The starting design is an 88-residue minibinder that lies with its first β-strand along a thioredoxin domain-containing protein from Betaproteobacteria. All structures and binding outcomes here come from computed models of the interface, not from measurement.

Target sequence: MTAGGLKLFLLLALAAEPGFAVDRPSTAKTPLDFELSNGQQFVKLSSLPSMPTVVNFWRADCPPCVREMPELAALARNGKARVITVALQRPSETAAAPAEIQAALQPPLLSLHGPGDPRGLLARFGNRAGALPHTVILDTGRRACTQRTGEINRHWLAASLASCDQP

Starting binder sequence: QMMMMMMRIIRRRLEAIIDIIEENDDDDGEYNFWFDDGGFNIFVKARVTGRKITFFVVVDYDDEDYYFEYYYDKSKGEVSEIRFFRRR

Computed backbone of the complex, before any changes:
Amino acid sequence: MTAGGLKLFLLLALAAEPGFAVDRPSTAKTPLDFELSNGQQFVKLSSLPSMPTVVNFWRADCPPCVREMPELAALARNGKARVITVALQRPSETAAAPAEIQAALQPPLLSLHGPGDPRGLLARFGNRAGALPHTVILDTGRRACTQRTGEINRHWLAASLASCDQP
Amino acid sequence: QMMMMMMRIIRRRLEAIIDIIEENDDDDGEYNFWFDDGGFNIFVKARVTGRKITFFVVVDYDDEDYYFEYYYDKSKGEVSEIRFFRRR
Repeated sequence: MTAGGLKLFLLLALAAEPGFAVDRPSTAKTPLDFELSNGQQFVKLSSLPSMPTVVNFWRADCPPCVREMPELAALARNGKARVITVALQRPSETAAAPAEIQAALQPPLLSLHGPGDPRGLLARFGNRAGALPHTVILDTGRRACTQRTGEINRHWLAASLASCDQP
Repeated sequence: QMMMMMMRIIRRRLEAIIDIIEENDDDDGEYNFWFDDGGFNIFVKARVTGRKITFFVVVDYDDEDYYFEYYYDKSKGEVSEIRFFRRR
């Protein structure tokens, strides 16, 4: 009490500062959004239920994109994250993809099509290089936790989702 | 002409991949990338081994495949072409 009394008095003055409870504007990352077609209707990302989300940008003529699709489909089926694929091609080109890819794109995976010029969308999702595939992990607030330009695998997906849960 | 344009595009894309690999501090391994650049469909496999990156590049243009190998040494900061050939 003695030495702590003097320090405690000074610390009480500091602890009384509103700073411990002050709301600060977040300057980290802005929530991401888009409104893209699933072939039947437009889907707005911000209108979907809040949950961890994997957003993958791909094309059917991109071999590494096609190669990783089964892992994305498997992730969608286990339900730990929402998986959204954004095809940067015409719907007819997606429909011409091999049967295995067509099967992988079925629900619960959410298959969307991007705009004719995807450069702005890709840049907003952290890809200025223009390489495919490109994958972004969003937290429940639609903020980018991590991203990868280039081919991914199961280990990267698992590690990135786990990292996204941590403060 | 076409070959010089192709090589110029490839070098630019390899520089972008080097930036990605260095920014991510990627471990040894193989990393695959794809680009659509003005009708050039460019596949790149980057093999990282220590301070070195070997690039295996396939360009698909006008129904022809072109193969290139490039080398990058992080200590030297330069990309060097090892080999070029065209598949018939």

Along that strand, binder Y31 rests against target R148, N32 hydrogen-bonds to target E151 through both backbone and side chain, and F33 covers target A131, T149 and G150. Binder W34 sits among target R59, D61, C62, P63, P64 and L132, hydrogen-bonding to the backbones of D61 and L132. Binder F35 lies over target G130 and A131, and D36 forms a salt bridge with target R59.

From the binder's first helix, R13 hydrogen-bonds to the backbone of target A129, and I20 touches target T149. Binder loop residue D26 pairs with target R148, while F43, on the second strand, meets target P64. Each candidate changes one binder residue and is compared with the working design, the best one up to that point.

## Candidate 1: F35T

With F35T, computed binding goes down sharply. The binder's phenyl ring lay over the target loop at G130 and A131, and with threonine the model finds no reliable placement for the binder. A short, partly polar side chain probably cannot cover these small residues as a broad ring does.

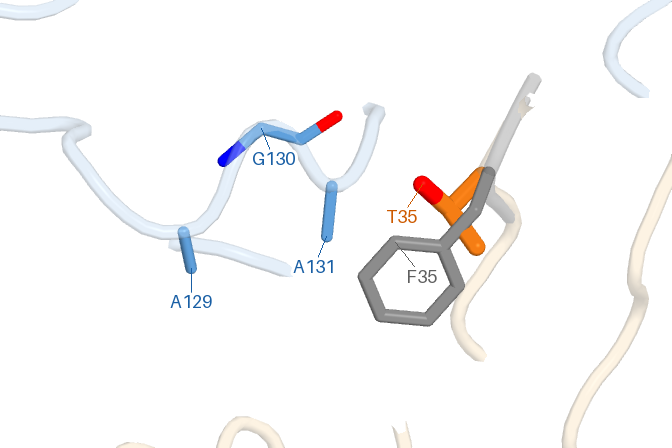
F35T overlaid on the earlier design's pose near target A129, G130 and A131, with the old side chain gray, the new one orange and target residues blue. Dashes in these pictures mark polar contacts in a single prediction; only those that persist from model to model count as bonds in the text.

## Candidate 2: Y31W

Y31W comes out far behind in the prediction. Tyrosine, on the binder's first strand, leaned against target R148, whereas the tryptophan candidate has no dependable bound arrangement. Both rings can stack with arginine, so the bulkier indole or the missing hydroxyl may be responsible.

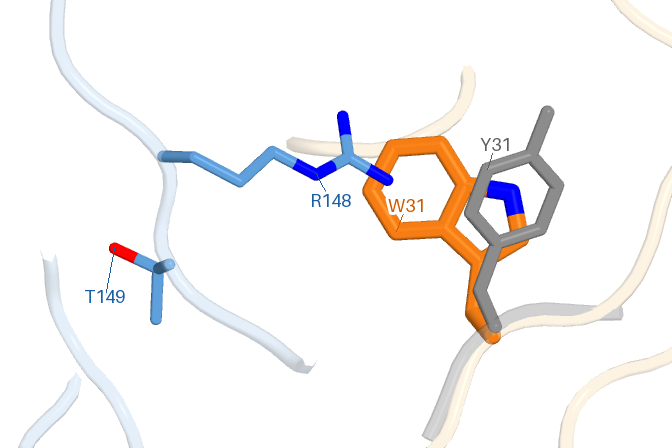
Y31W superimposed on the earlier design's pose, with target R148 and T149.

## Candidate 3: F35Y

Changing F35 to tyrosine lowers computed binding. The new ring still covers target G130 and A131, but the hydrogen bond from binder R13 to the backbone of target A129 disappears. The added hydroxyl may disturb the fit around this loop.

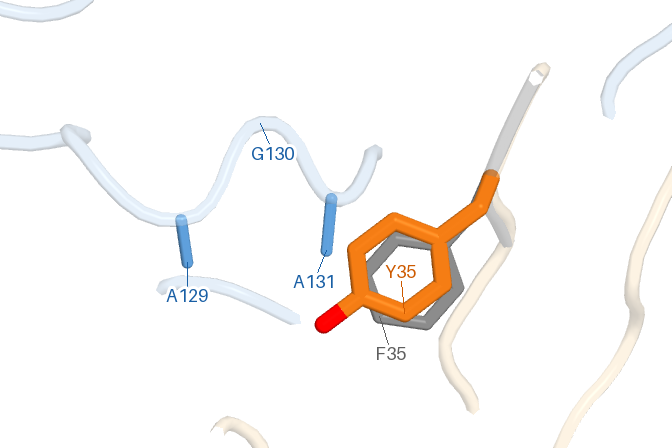
F35Y beside target A129, G130 and A131.

## Candidate 4: F43I

The F43I candidate falls behind in the prediction. On the binder's second strand, phenylalanine met target P64, and isoleucine touches the neighboring P63 instead. Proline rings sit well against aromatic faces, which a branched aliphatic side chain may replace poorly.

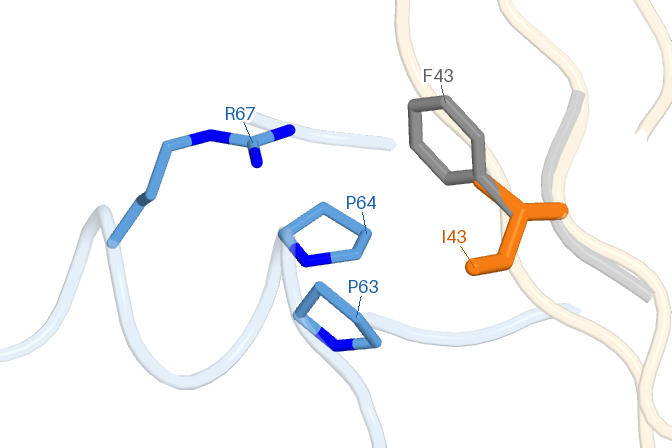
F43I with target P63, P64 and R67.

## Candidate 5: W34R

For W34R, computed binding drops steeply. Tryptophan nestled against target R59, D61 to P64, and L132, and the arginine candidate cannot be positioned with any certainty. The likely costs are the loss of a broad, rigid ring and the arrival of a positive charge near target R59.

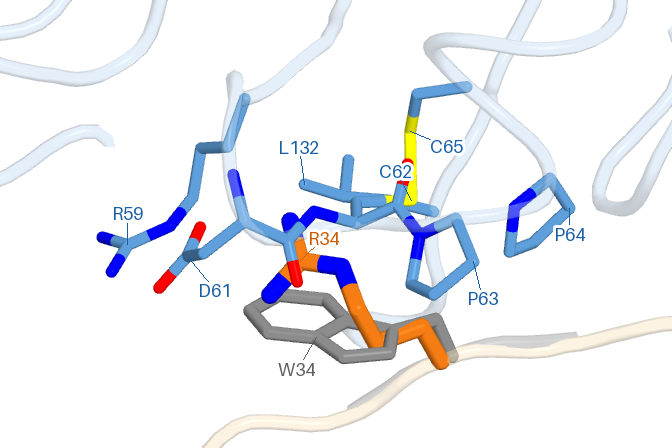
W34R overlaid on the earlier design's pose, among target R59, D61, C62, P63, P64, C65 and L132.

## Candidate 6: F35H

F35H ends up well behind in the prediction. The model no longer settles on a bound arrangement, so nothing reliable replaces the phenyl contact with target G130 and A131. Histidine is aromatic but smaller and more polar, suggesting that aromaticity alone is not enough here.

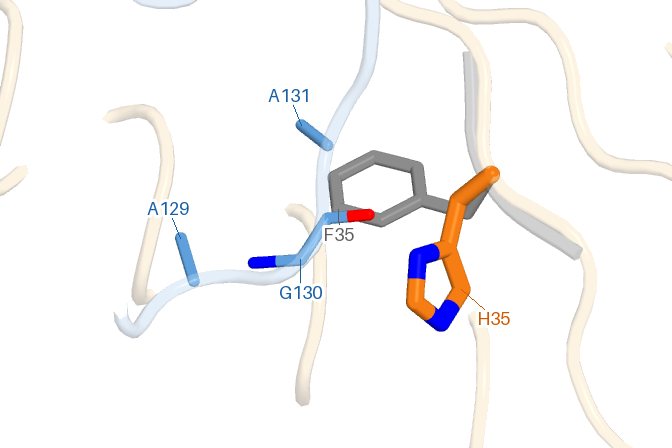
F35H laid over the earlier design's pose, next to target A129, G130 and A131.

## Candidate 7: D36F

Computed binding goes down a long way with D36F. The aspartate on the binder's first strand formed a salt bridge with target R59, while phenylalanine finds no lasting partner. Binder F35 also loses touch with target G130. The charge pair probably helps hold this end of the strand in place.

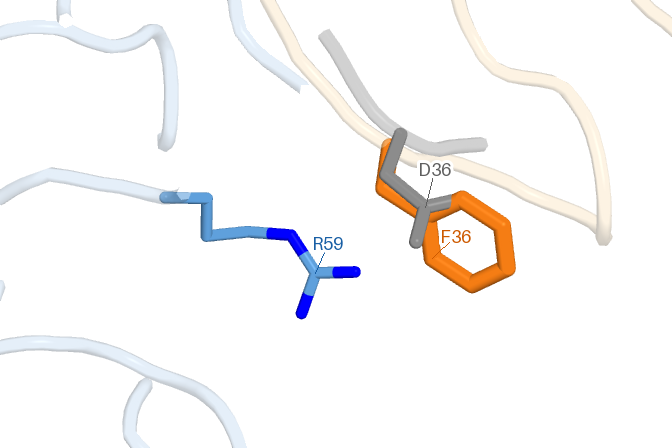
D36F and target R59.

## Candidate 8: F35N

Asparagine in place of F35 puts the candidate far behind in the prediction. The binder's position on the target becomes uncertain, as with threonine and histidine. Together with the milder setback from tyrosine, this suggests that target G130 and A131 are best covered by a large, wholly nonpolar ring.

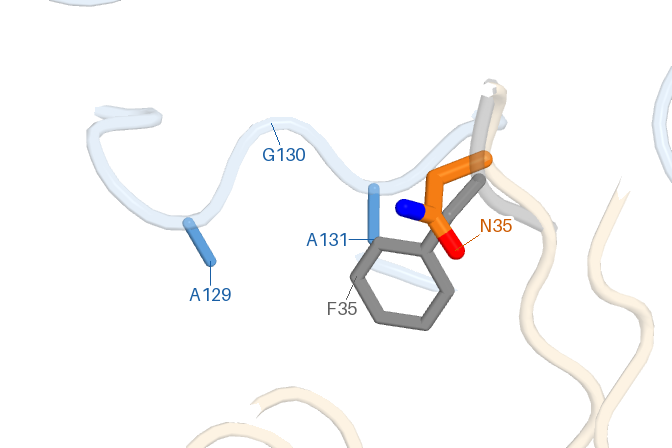
F35N superimposed on the earlier design's pose, with target A129, G130 and A131.

## Candidate 9: N32P

N32P sends computed binding sharply down. Proline touches target P64 and E151, and binder N24 gains a hydrogen bond to the backbone of target T149, but asparagine's hydrogen bonds with E151 are gone. Proline has neither a backbone NH nor a polar side chain, and the new contacts apparently cannot make up for that.

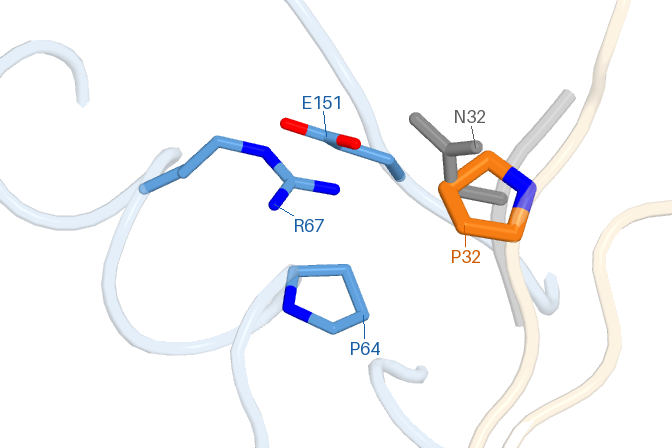
N32P near target P64, R67 and E151.

## Candidate 10: F43Y

F43Y comes out ahead in the prediction. The ring stays against target P64, and its new hydroxyl allows a hydrogen bond to R67 in the same target helix. The gain plausibly comes from adding a polar partner while keeping the aromatic contact that isoleucine gave up. This candidate becomes the working design.

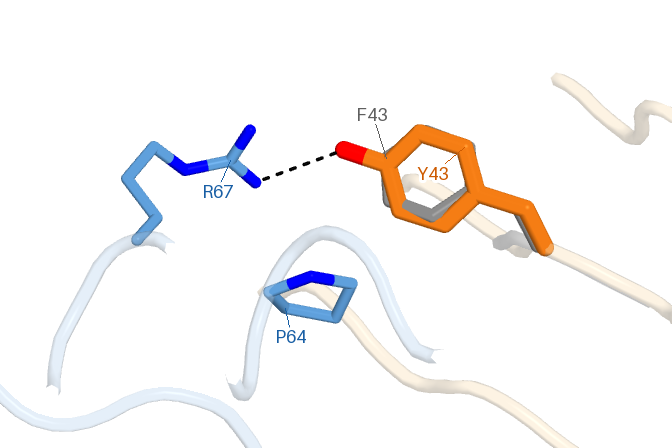
F43Y with target P64 and R67.

## Candidate 11: F33Y

With F33Y added to the working design, computed binding is about unchanged. Tyrosine on the binder's first strand covers target A131, T149 and G150 just as phenylalanine does, and its hydroxyl makes no new bond to the target. The working design keeps F33.

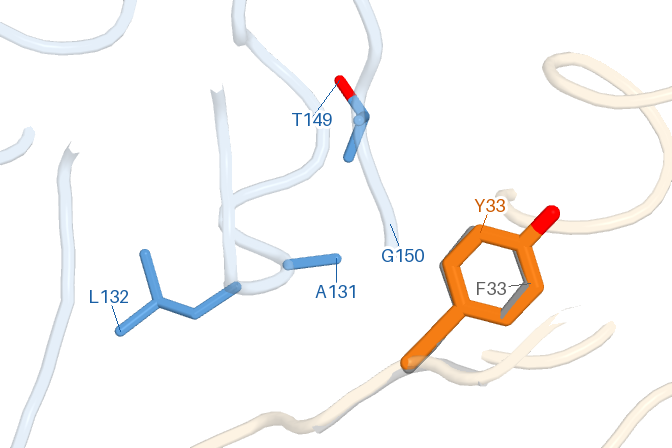
F33Y among target A131, L132, T149 and G150.

## Candidate 12: F33L

F33L lands behind in the prediction. Leucine reaches the same target residues, A131, T149 and G150, but the surroundings shift. Binder D26 loses its salt bridge with target R148, and binder N32 loses a contact with target P64 that it has in the working design, while binder E30 gains a backbone hydrogen bond to R148. An aromatic ring may seat the strand better than leucine does.

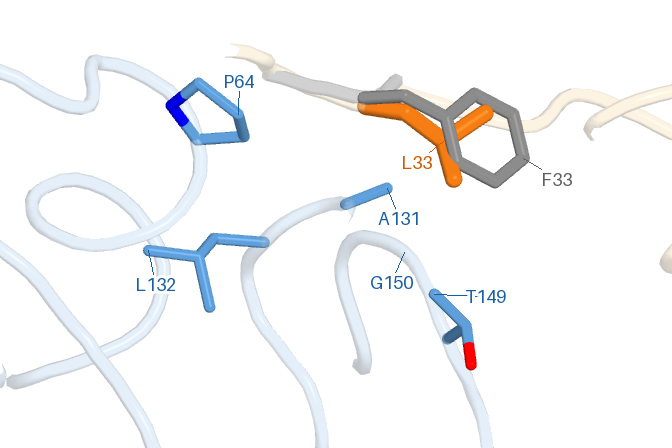
F33L with target P64, A131, L132, T149 and G150.

## Candidate 13: W34M

Computed binding goes down with W34M. Methionine keeps the contacts with target R59 and C62 and the backbone pairing with L132, but gives up D61, P63 and P64. Binder Y43 now touches target P63 and hydrogen-bonds to the D61 backbone, and binder N24 bonds to the backbone of target T149.

Elsewhere, binder R13 loses its bond to target A129, Y31 leaves target R148, and N32 loses its backbone pairing with target E151. Like arginine, flexible methionine seems unable to stand in for the indole, though being uncharged may explain its smaller setback.

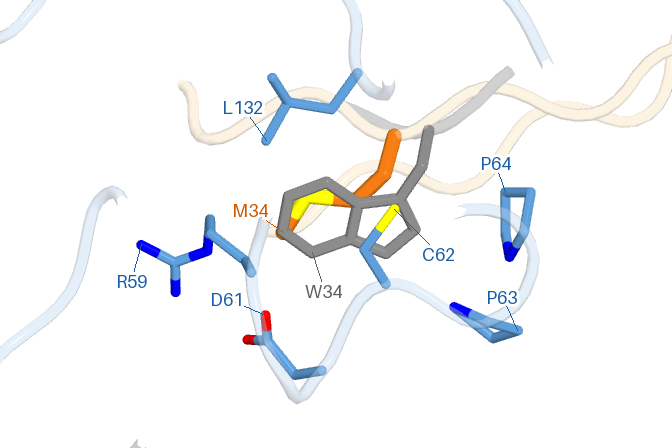
W34M among target R59, D61, C62, P63, P64 and L132.

## Candidate 14: N32L

The N32L candidate comes out a long way behind in the prediction. Binder N32 touched target P64 and hydrogen-bonded to E151, and with leucine no trustworthy complex emerges. Unlike proline, leucine retains a backbone NH, so the two results together point to the polar side chain as important beside E151.

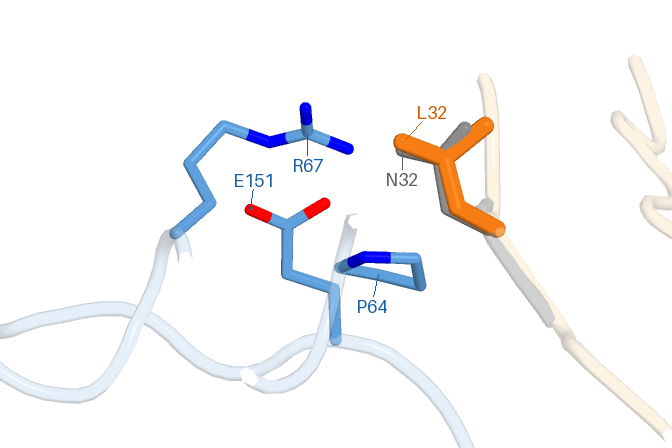
N32L near target P64, R67 and E151.

## Candidate 15: N24Q

With N24Q, computed binding goes up. Asparagine, in the binder's first helix, only grazed target R148. Glutamine lies against that arginine and hydrogen-bonds to the backbone of target T149. Its extra methylene probably brings the amide within easy reach of the target strand. The change joins F43Y in the working design.

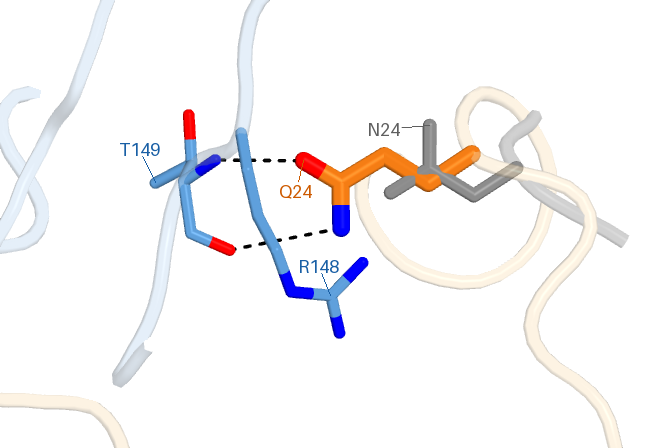
N24Q beside target R148 and T149.

## Candidate 16: R51K

R51K comes out roughly level in the prediction. Neither arginine nor lysine at this binder loop position keeps any contact with the target, and the positive charge is preserved, so the interface has little reason to respond. The working design retains R51.

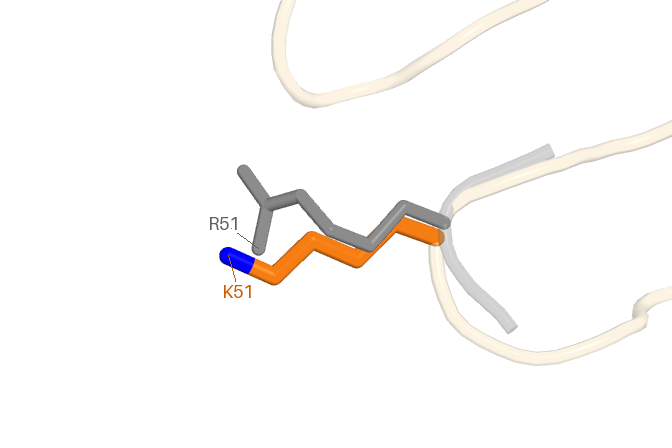
R51K, with no target residue close enough to be drawn.

## Candidate 17: F33Y

Made on the working design that now carries Q24, F33Y falls behind in the prediction. Both rings touch target T149 and G150, and neither holds the earlier contact with A131. The contacts do not explain why a previously neutral change is now unfavorable. F33 stays.

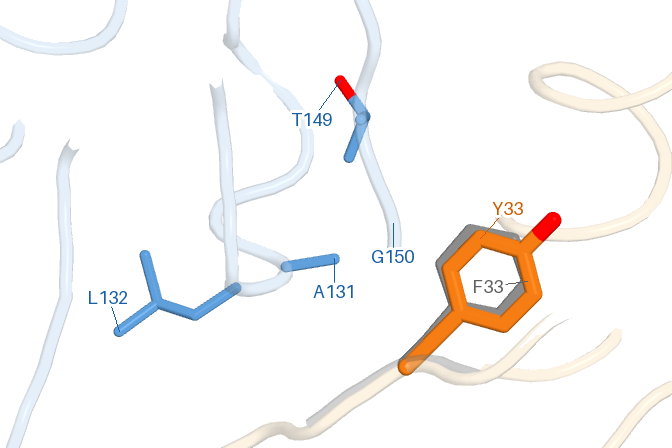
F33Y with target A131, L132, T149 and G150.

## The final design

The best design overall carries F43Y and N24Q. It comes out far ahead of the starting design in the prediction, and its interface is modelled with confidence.

Final binder sequence: QMMMMMMRIIRRRLEAIIDIIEEQDDDDGEYNFWFDDGGFNIYVKARVTGRKITFFVVVDYDDEDYYFEYYYDKSKGEVSEIRFFRRR

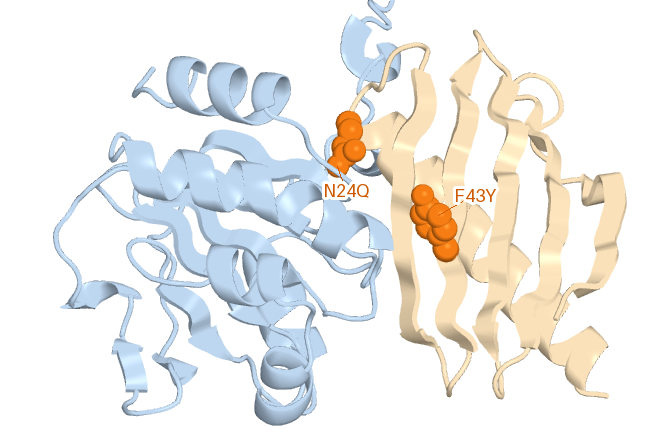
The whole final complex, with the target pale blue, the binder pale orange and the side chains that differ from the start as orange spheres.

## What the target wants from a binder

The predictions favor an interface carried by binder positions 31 to 36, with backbone pairing to target E151 and L132. Along this strand they prefer tyrosine at 31 against target R148, a hydrogen-bonding asparagine at 32 beside E151, and phenylalanine at 33 over T149 and G150. They also prefer tryptophan at 34 against the target's D61 to P64 segment, phenylalanine at 35 over G130 and A131, and an acidic side chain at 36 facing R59.

The predicted gains lie on the flanks, where a slightly longer side chain adds a hydrogen bond. Binder Y43 reaches target R67 while staying on P64, and binder Q24 reaches the backbone of target T149. Binder R13, I20 and D26 supply further contacts, though they were not varied.

The predictions argue against small or polar residues at binder position 35, flexible replacements for W34, nonpolar ones for N32 or D36, tryptophan at 31, and loss of the ring at 33 or 43. An added hydroxyl is favored at 43, where it finds a target partner, but brings no computed benefit at 33 or 35, where it finds none.